The target was a YxeA family protein from Bacillales.

Target sequence: MKKKIGWIIATSTALIAAAPLYYFITLSLYEPSEDLYHFPVPTHAKLVGDNEHGHQYDWSRASEENGIPYGFEMVLKANGWEKGEREGASVYYTKGDHTIDLMSTSKHLDILRVDR

Starting nanobody, numbered sequentially along the chain: EVQLVESGGGLVQPGGSLRLSCAASGFTSSDYKMSWVRQAPGKGLEWVATINLWNDITDYVDSVKGRFTISRDNAKKSLYLQMNSLRAEDTAVYYCAKYEVIGGRVIVAYRGQGTLVTVSS

None of these binders was made or tested, so all structures and binding effects are predictions.

## Variant 1: position 32

Mutating Y to G at binder position 32, in CDR1, gave a poorer predicted binder. The tyrosine had hydrogen-bonded to target D101 and rested against L112 and V114. Glycine has no side chain to do either job, and the variant could not be placed reliably. The starting design remained the current lead.

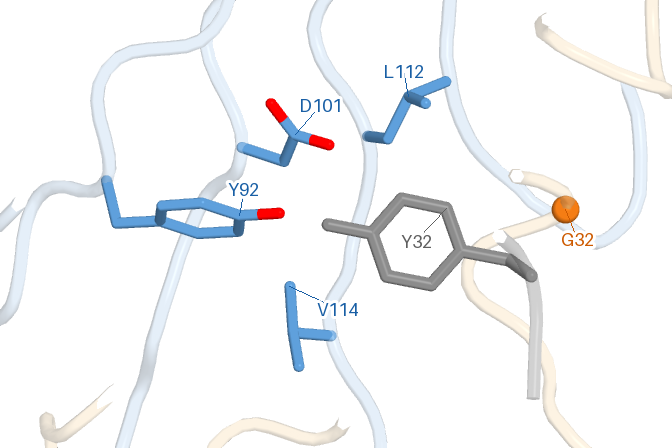
Y (gray) to G (orange) at position 32, with target Y92, D101, L112 and V114 in blue. Only one of the repeated predictions is pictured each time, with dashes for its possible hydrogen bonds; some don't hold up in repeat predictions, and the text doesn't count them.

## Variant 2: position 104

For G to Y at position 104, in CDR3, the predicted effect was positive. A backbone hydrogen bond with target E85 gave way to contact with target D97. The binder shifted, its K33 gaining a hydrogen bond to target Y92 while its Y99 left target E87, so the benefit may have extended beyond the new ring. This became the current lead.

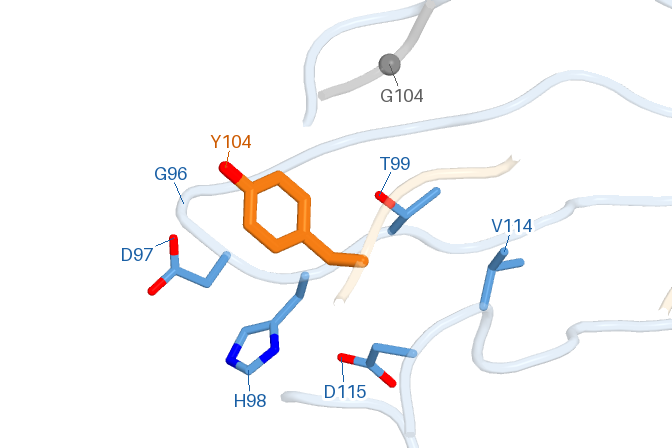
G to Y at position 104, the old binder overlaid on the new pose, near target D97, H98 and T99.

## Variant 3: positions 29, 32 and 57

Combining S to E at position 29, Y to L at position 32 and I to V at position 57 brought a large predicted loss. In CDR1, the S29 backbone had bonded to target R116, and Y32 to target D101. In CDR2, I57 had leaned on target M103. Leucine cannot replace tyrosine's hydroxyl, but no dependable pose emerged and no mutation could be singled out.

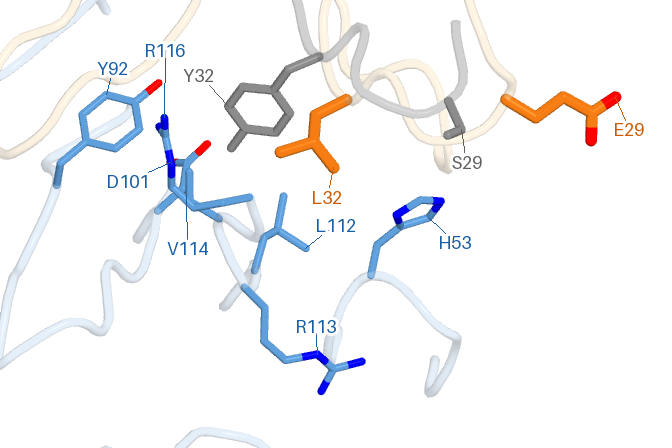
Y to L at position 32 and S to E at position 29, with target Y92, D101, V114 and R116.

## Variant 4: position 29

With S to I at position 29, the nanobody was predicted to bind much more weakly, and its placement became uncertain. Serine's bond to target R116 used the backbone, which isoleucine shares, so that contact alone did not explain the loss.

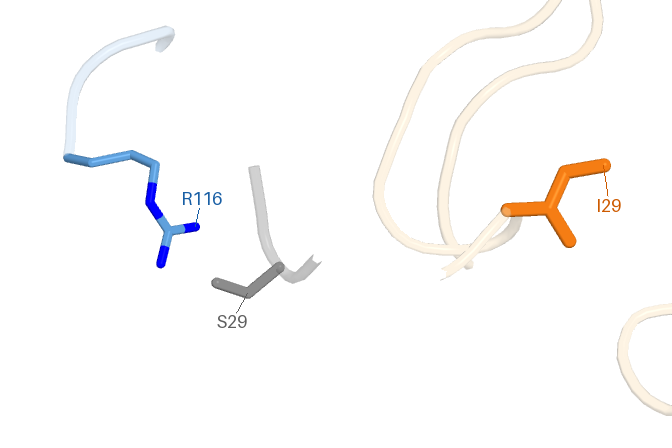
S to I at position 29, overlaid on the earlier pose, beside target R116.

## Variant 5: positions 55, 104 and 105

N to V at position 55, Y to T at position 104 and R to V at position 105 together produced a predicted gain. In CDR2, position 55 exchanged a hydrogen bond to target D110 for contact with Q56 and L112, the latter a natural partner for a nonpolar side chain. Binder T104 stayed against target D97 and added a backbone bond to T99. Position 105 had no lasting contact before or after, while binder Y99 gained a hydrogen bond to target E87. All three mutations were carried forward.

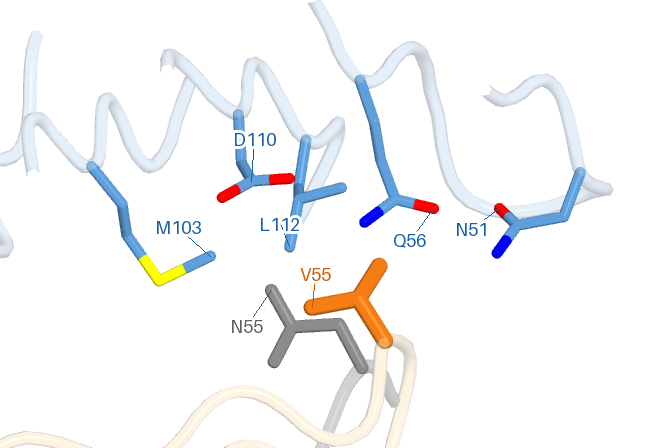
N to V at position 55, with target Q56, D110 and L112.

## Variant 6: position 105

V to G at position 105 made a better predicted binder. Where valine had no stable contact, glycine formed a backbone-to-backbone hydrogen bond with target V114, perhaps because its flexibility let CDR3 settle differently. Binder S35 and T50 gained hydrogen bonds to target E87, and the binder's I102 backbone bonded to target R116. These apparently outweighed lost contacts with target D97, T99 and Y92. This variant became the current lead.

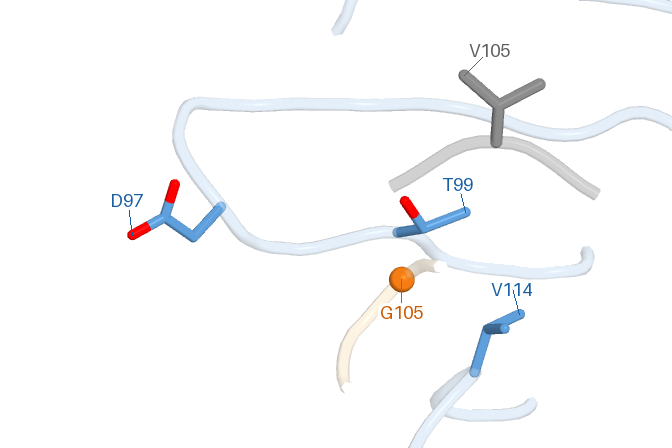
V to G at position 105, the old binder overlaid on the new pose, with target D97, T99 and V114.

## Variant 7: position 35

The predicted effect of S to H at position 35, in CDR1, was strongly negative. Histidine kept serine's hydrogen bond to target E87, but the pose moved and binder W47 and T50 lost their hold on that glutamate. The ring probably crowded a site suited to a small side chain.

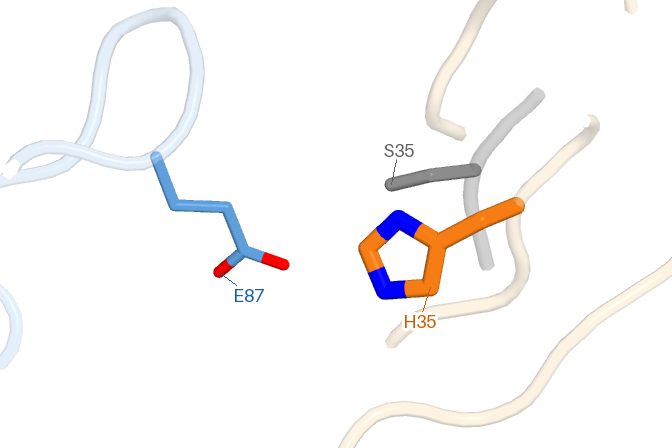
S to H at position 35, beside target E87.

## Variant 8: position 99

Y to K at position 99, in CDR3, led to a predicted loss. Tyrosine had lain against target E87 and hydrogen-bonded to it. Lysine made a salt bridge there, as did binder K33, but binder S35, W47 and T50 lost their E87 contacts. Charge pairing seemed a poor trade for that neutral network.

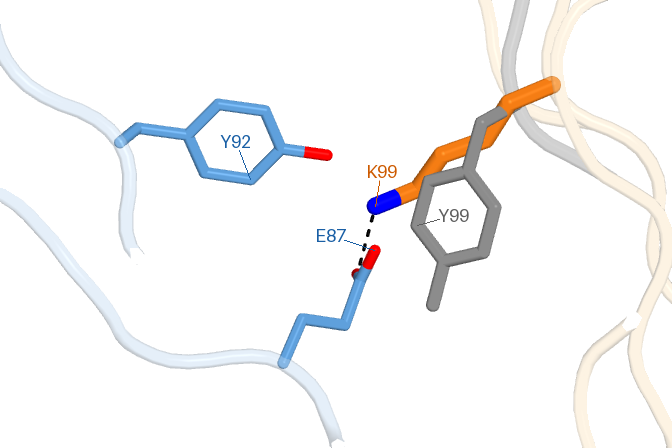
Y to K at position 99, with target E87 and Y92.

## Variant 9: positions 32, 55 and 57

A variant with Y to F at position 32, V to L at position 55 and I to V at position 57 was predicted to bind more weakly than the current lead. Lacking a hydroxyl, F32 touched target Y92 and D101 without tyrosine's hydrogen bonds. Binder L55 kept target L112 and swapped Q56 for M103 and D110, while the shorter V57 only grazed M103. Any of these conservative changes could have contributed.

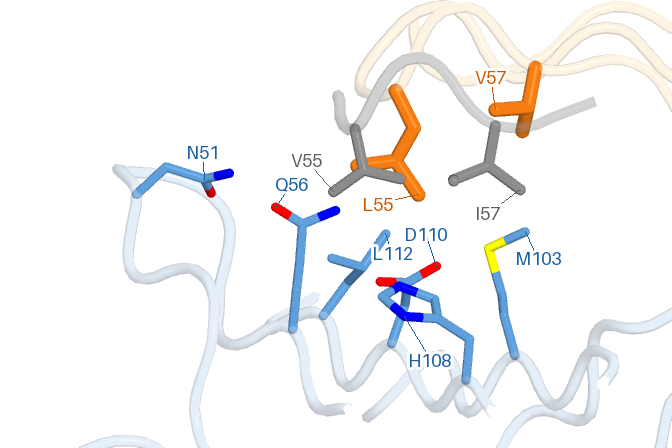
V to L at position 55 and I to V at position 57, with target Q56, M103, D110 and L112.

## Variant 10: positions 54, 101 and 103

W to S at position 54, V to W at position 101 and G to D at position 103 yielded a much poorer predicted binder, with no trustworthy pose. In CDR2, W54 had covered target H53, L112 and V114. In CDR3, V101 had sat against target V114, D115 and R116, which G103 brushed. Lost aromatic surface, added bulk and an acid near D115 were all plausible causes.

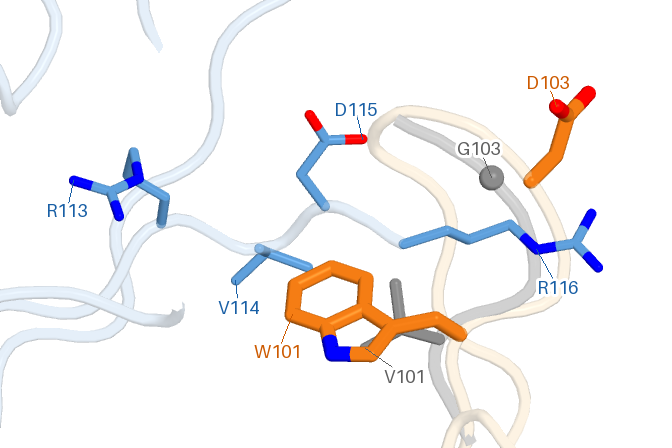
V to W at position 101 and G to D at position 103, overlaid on the earlier pose, with target V114, D115 and R116.

## Variant 11: positions 57, 99 and 105

I to R at position 57, Y to R at position 99 and G to R at position 105 caused a large predicted loss. R57 kept target M103 and added a salt bridge to D110, and R99 paired with target E87. However, R105 lost glycine's backbone bond to target V114, and binder S35 and W47 parted from E87. The new ion pairs apparently could not compensate.

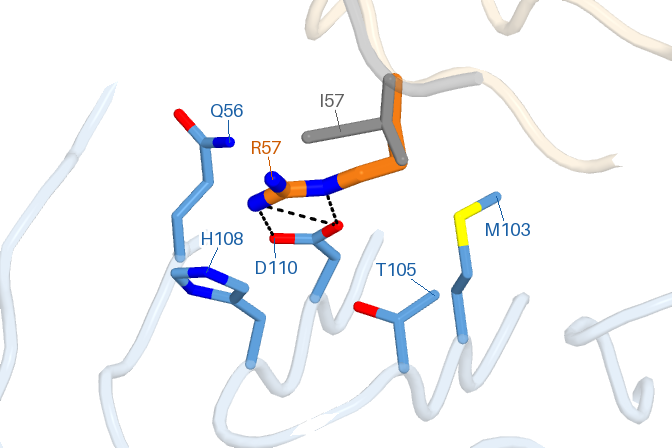
I to R at position 57, with target M103, H108 and D110.

## Variant 12: position 54

On its own, W to N at position 54 had a strongly negative predicted effect and left the binding mode unresolved. Tryptophan had made a backbone bond to target N51 and spanned H53, L112 and V114. A small polar side chain probably could not cover this largely nonpolar patch, which would also fit the earlier serine.

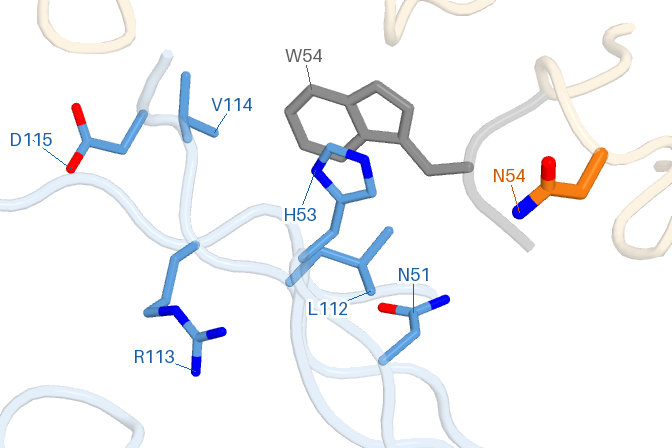
W to N at position 54, overlaid on the earlier pose, with target N51, H53, L112 and V114.

## Variant 13: position 52

After N to M at position 52, in CDR2, the nanobody was predicted to bind far more weakly. Both residues touched target M103. Binder I102 lost its backbone bond to target R116, and binder K33 gained a salt bridge to target E87. These changes did not clearly explain so large a drop.

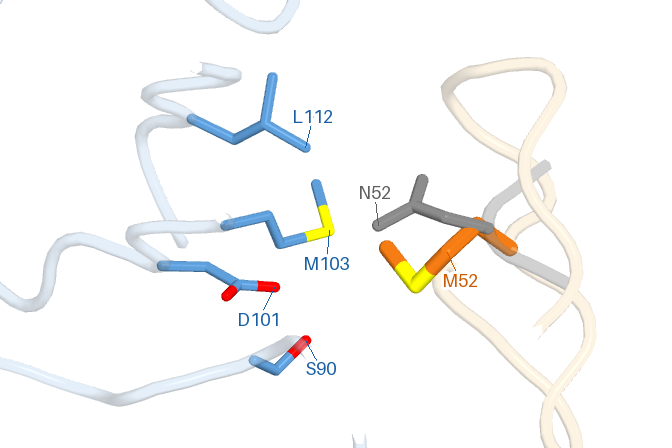
N to M at position 52, with target D101, M103 and L112.

## Variant 14: position 52

N to E at position 52 gave a far poorer predicted binder. Glutamate kept contact with target M103 but put negative charge near D101, and binder S35 and T50 lost their bonds to target E87. Repulsion may have contributed, but since neutral methionine also fared badly, excess length was a likelier shared cause.

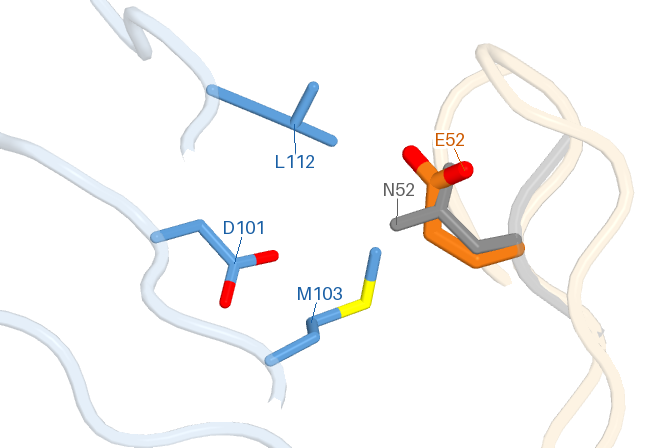
N to E at position 52, with target D101, M103 and L112.

## Variant 15: position 103

For G to I at position 103, the predicted effect was negative. Glycine had skimmed target V114, D115 and R116, and isoleucine merely brushed R116. Binder S35 and T50 lost their bonds to target E87, suggesting that a stiffer, bulkier loop disturbed the fit elsewhere.

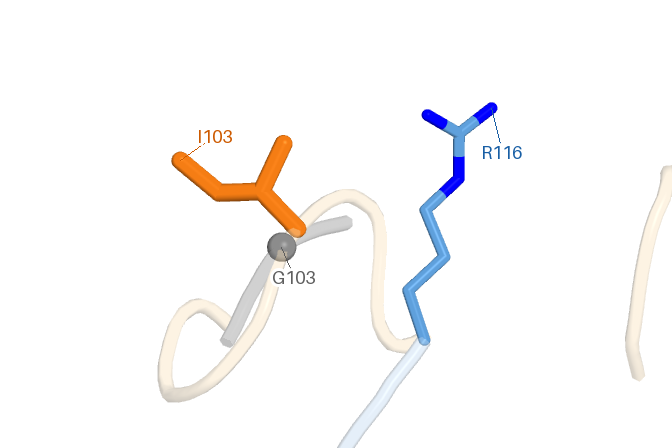
G to I at position 103, beside target R116.

## Variant 16: positions 33, 35 and 55

Together, K to R at position 33, S to D at position 35 and V to E at position 55 produced a large predicted loss. The pose shifted, though arginine retained lysine's bonds to target S90, Y92 and D101. D35 lost serine's hydrogen bond to target E87, and E55 lost valine's contacts with target Q56 and L112. The acids looked the likelier causes, but neither was tried alone.

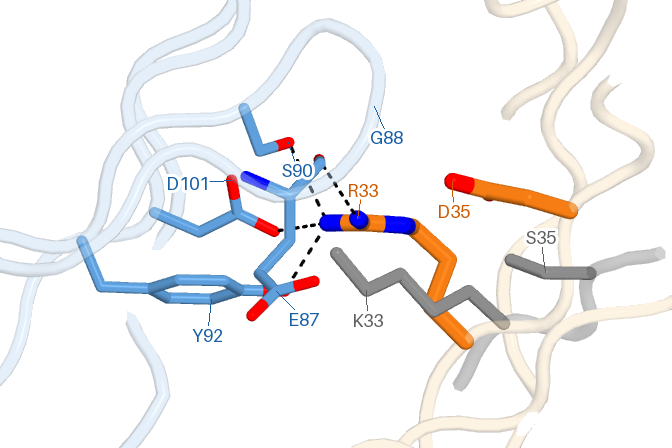
K to R at position 33 and S to D at position 35, with target E87, S90, Y92 and D101.

## Variant 17: position 55

V to N at position 55 restored the starting residue, and the variant was predicted to bind much more weakly than the current lead. Asparagine regained its hydrogen bond to target D110 but gave up Q56 and L112, while binder Y32, T50 and W54 lost hydrogen bonds. This isolated valine's value in that background, probably as a nonpolar partner for target L112.

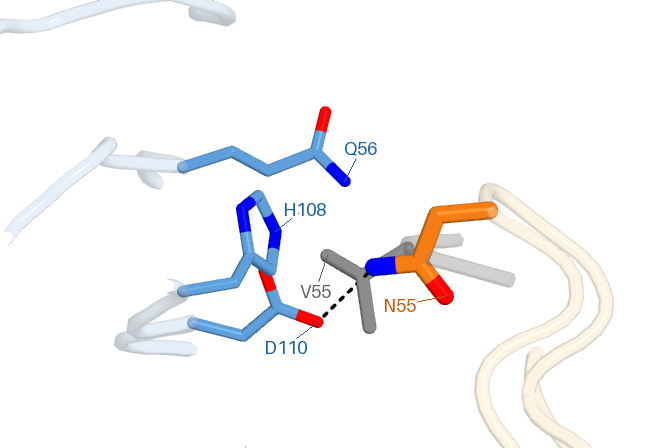
V to N at position 55, the old binder overlaid on the new pose, with target Q56, H108 and D110.

## The final design and the target's preferences

Variant 6 was the best design, predicted to bind far more tightly than the start, with a confidently modelled interface. It carried N to V at position 55, G to T at position 104 and R to G at position 105.

Final sequence: EVQLVESGGGLVQPGGSLRLSCAASGFTSSDYKMSWVRQAPGKGLEWVATINLWVDITDYVDSVKGRFTISRDNAKKSLYLQMNSLRAEDTAVYYCAKYEVIGTGVIVAYRGQGTLVTVSS

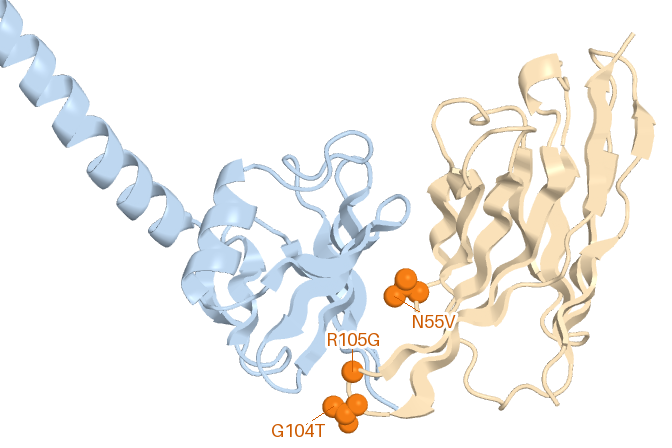
The final complex, with the target pale blue, the binder pale orange and side chains that differ from the start as orange spheres.

The predictions favored tyrosine at binder position 32 and lysine at 33, offering a hydroxyl and a positive charge to target Y92 and D101. Around target E87, they preferred neutral partners: small S35 and T50, with aromatic Y99 and framework W47. Over target M103, L112 and V114, they favored nonpolar cover from CDR2, with a broad ring at 54, valine at 55 and isoleucine at 57, alongside a compact asparagine at 52.

In CDR3, the favored arrangement laid V101 along target V114 to R116, with backbone bonds from I102 and G105, a hydrogen bond from T104 to target D115, and glycine at 103. The predictions argued against removing the rings at binder positions 32 and 54, enlarging 29, 35, 52 or 103, placing acids near target E87 or D101, and adding salt bridges at the expense of existing hydrogen bonds and close packing.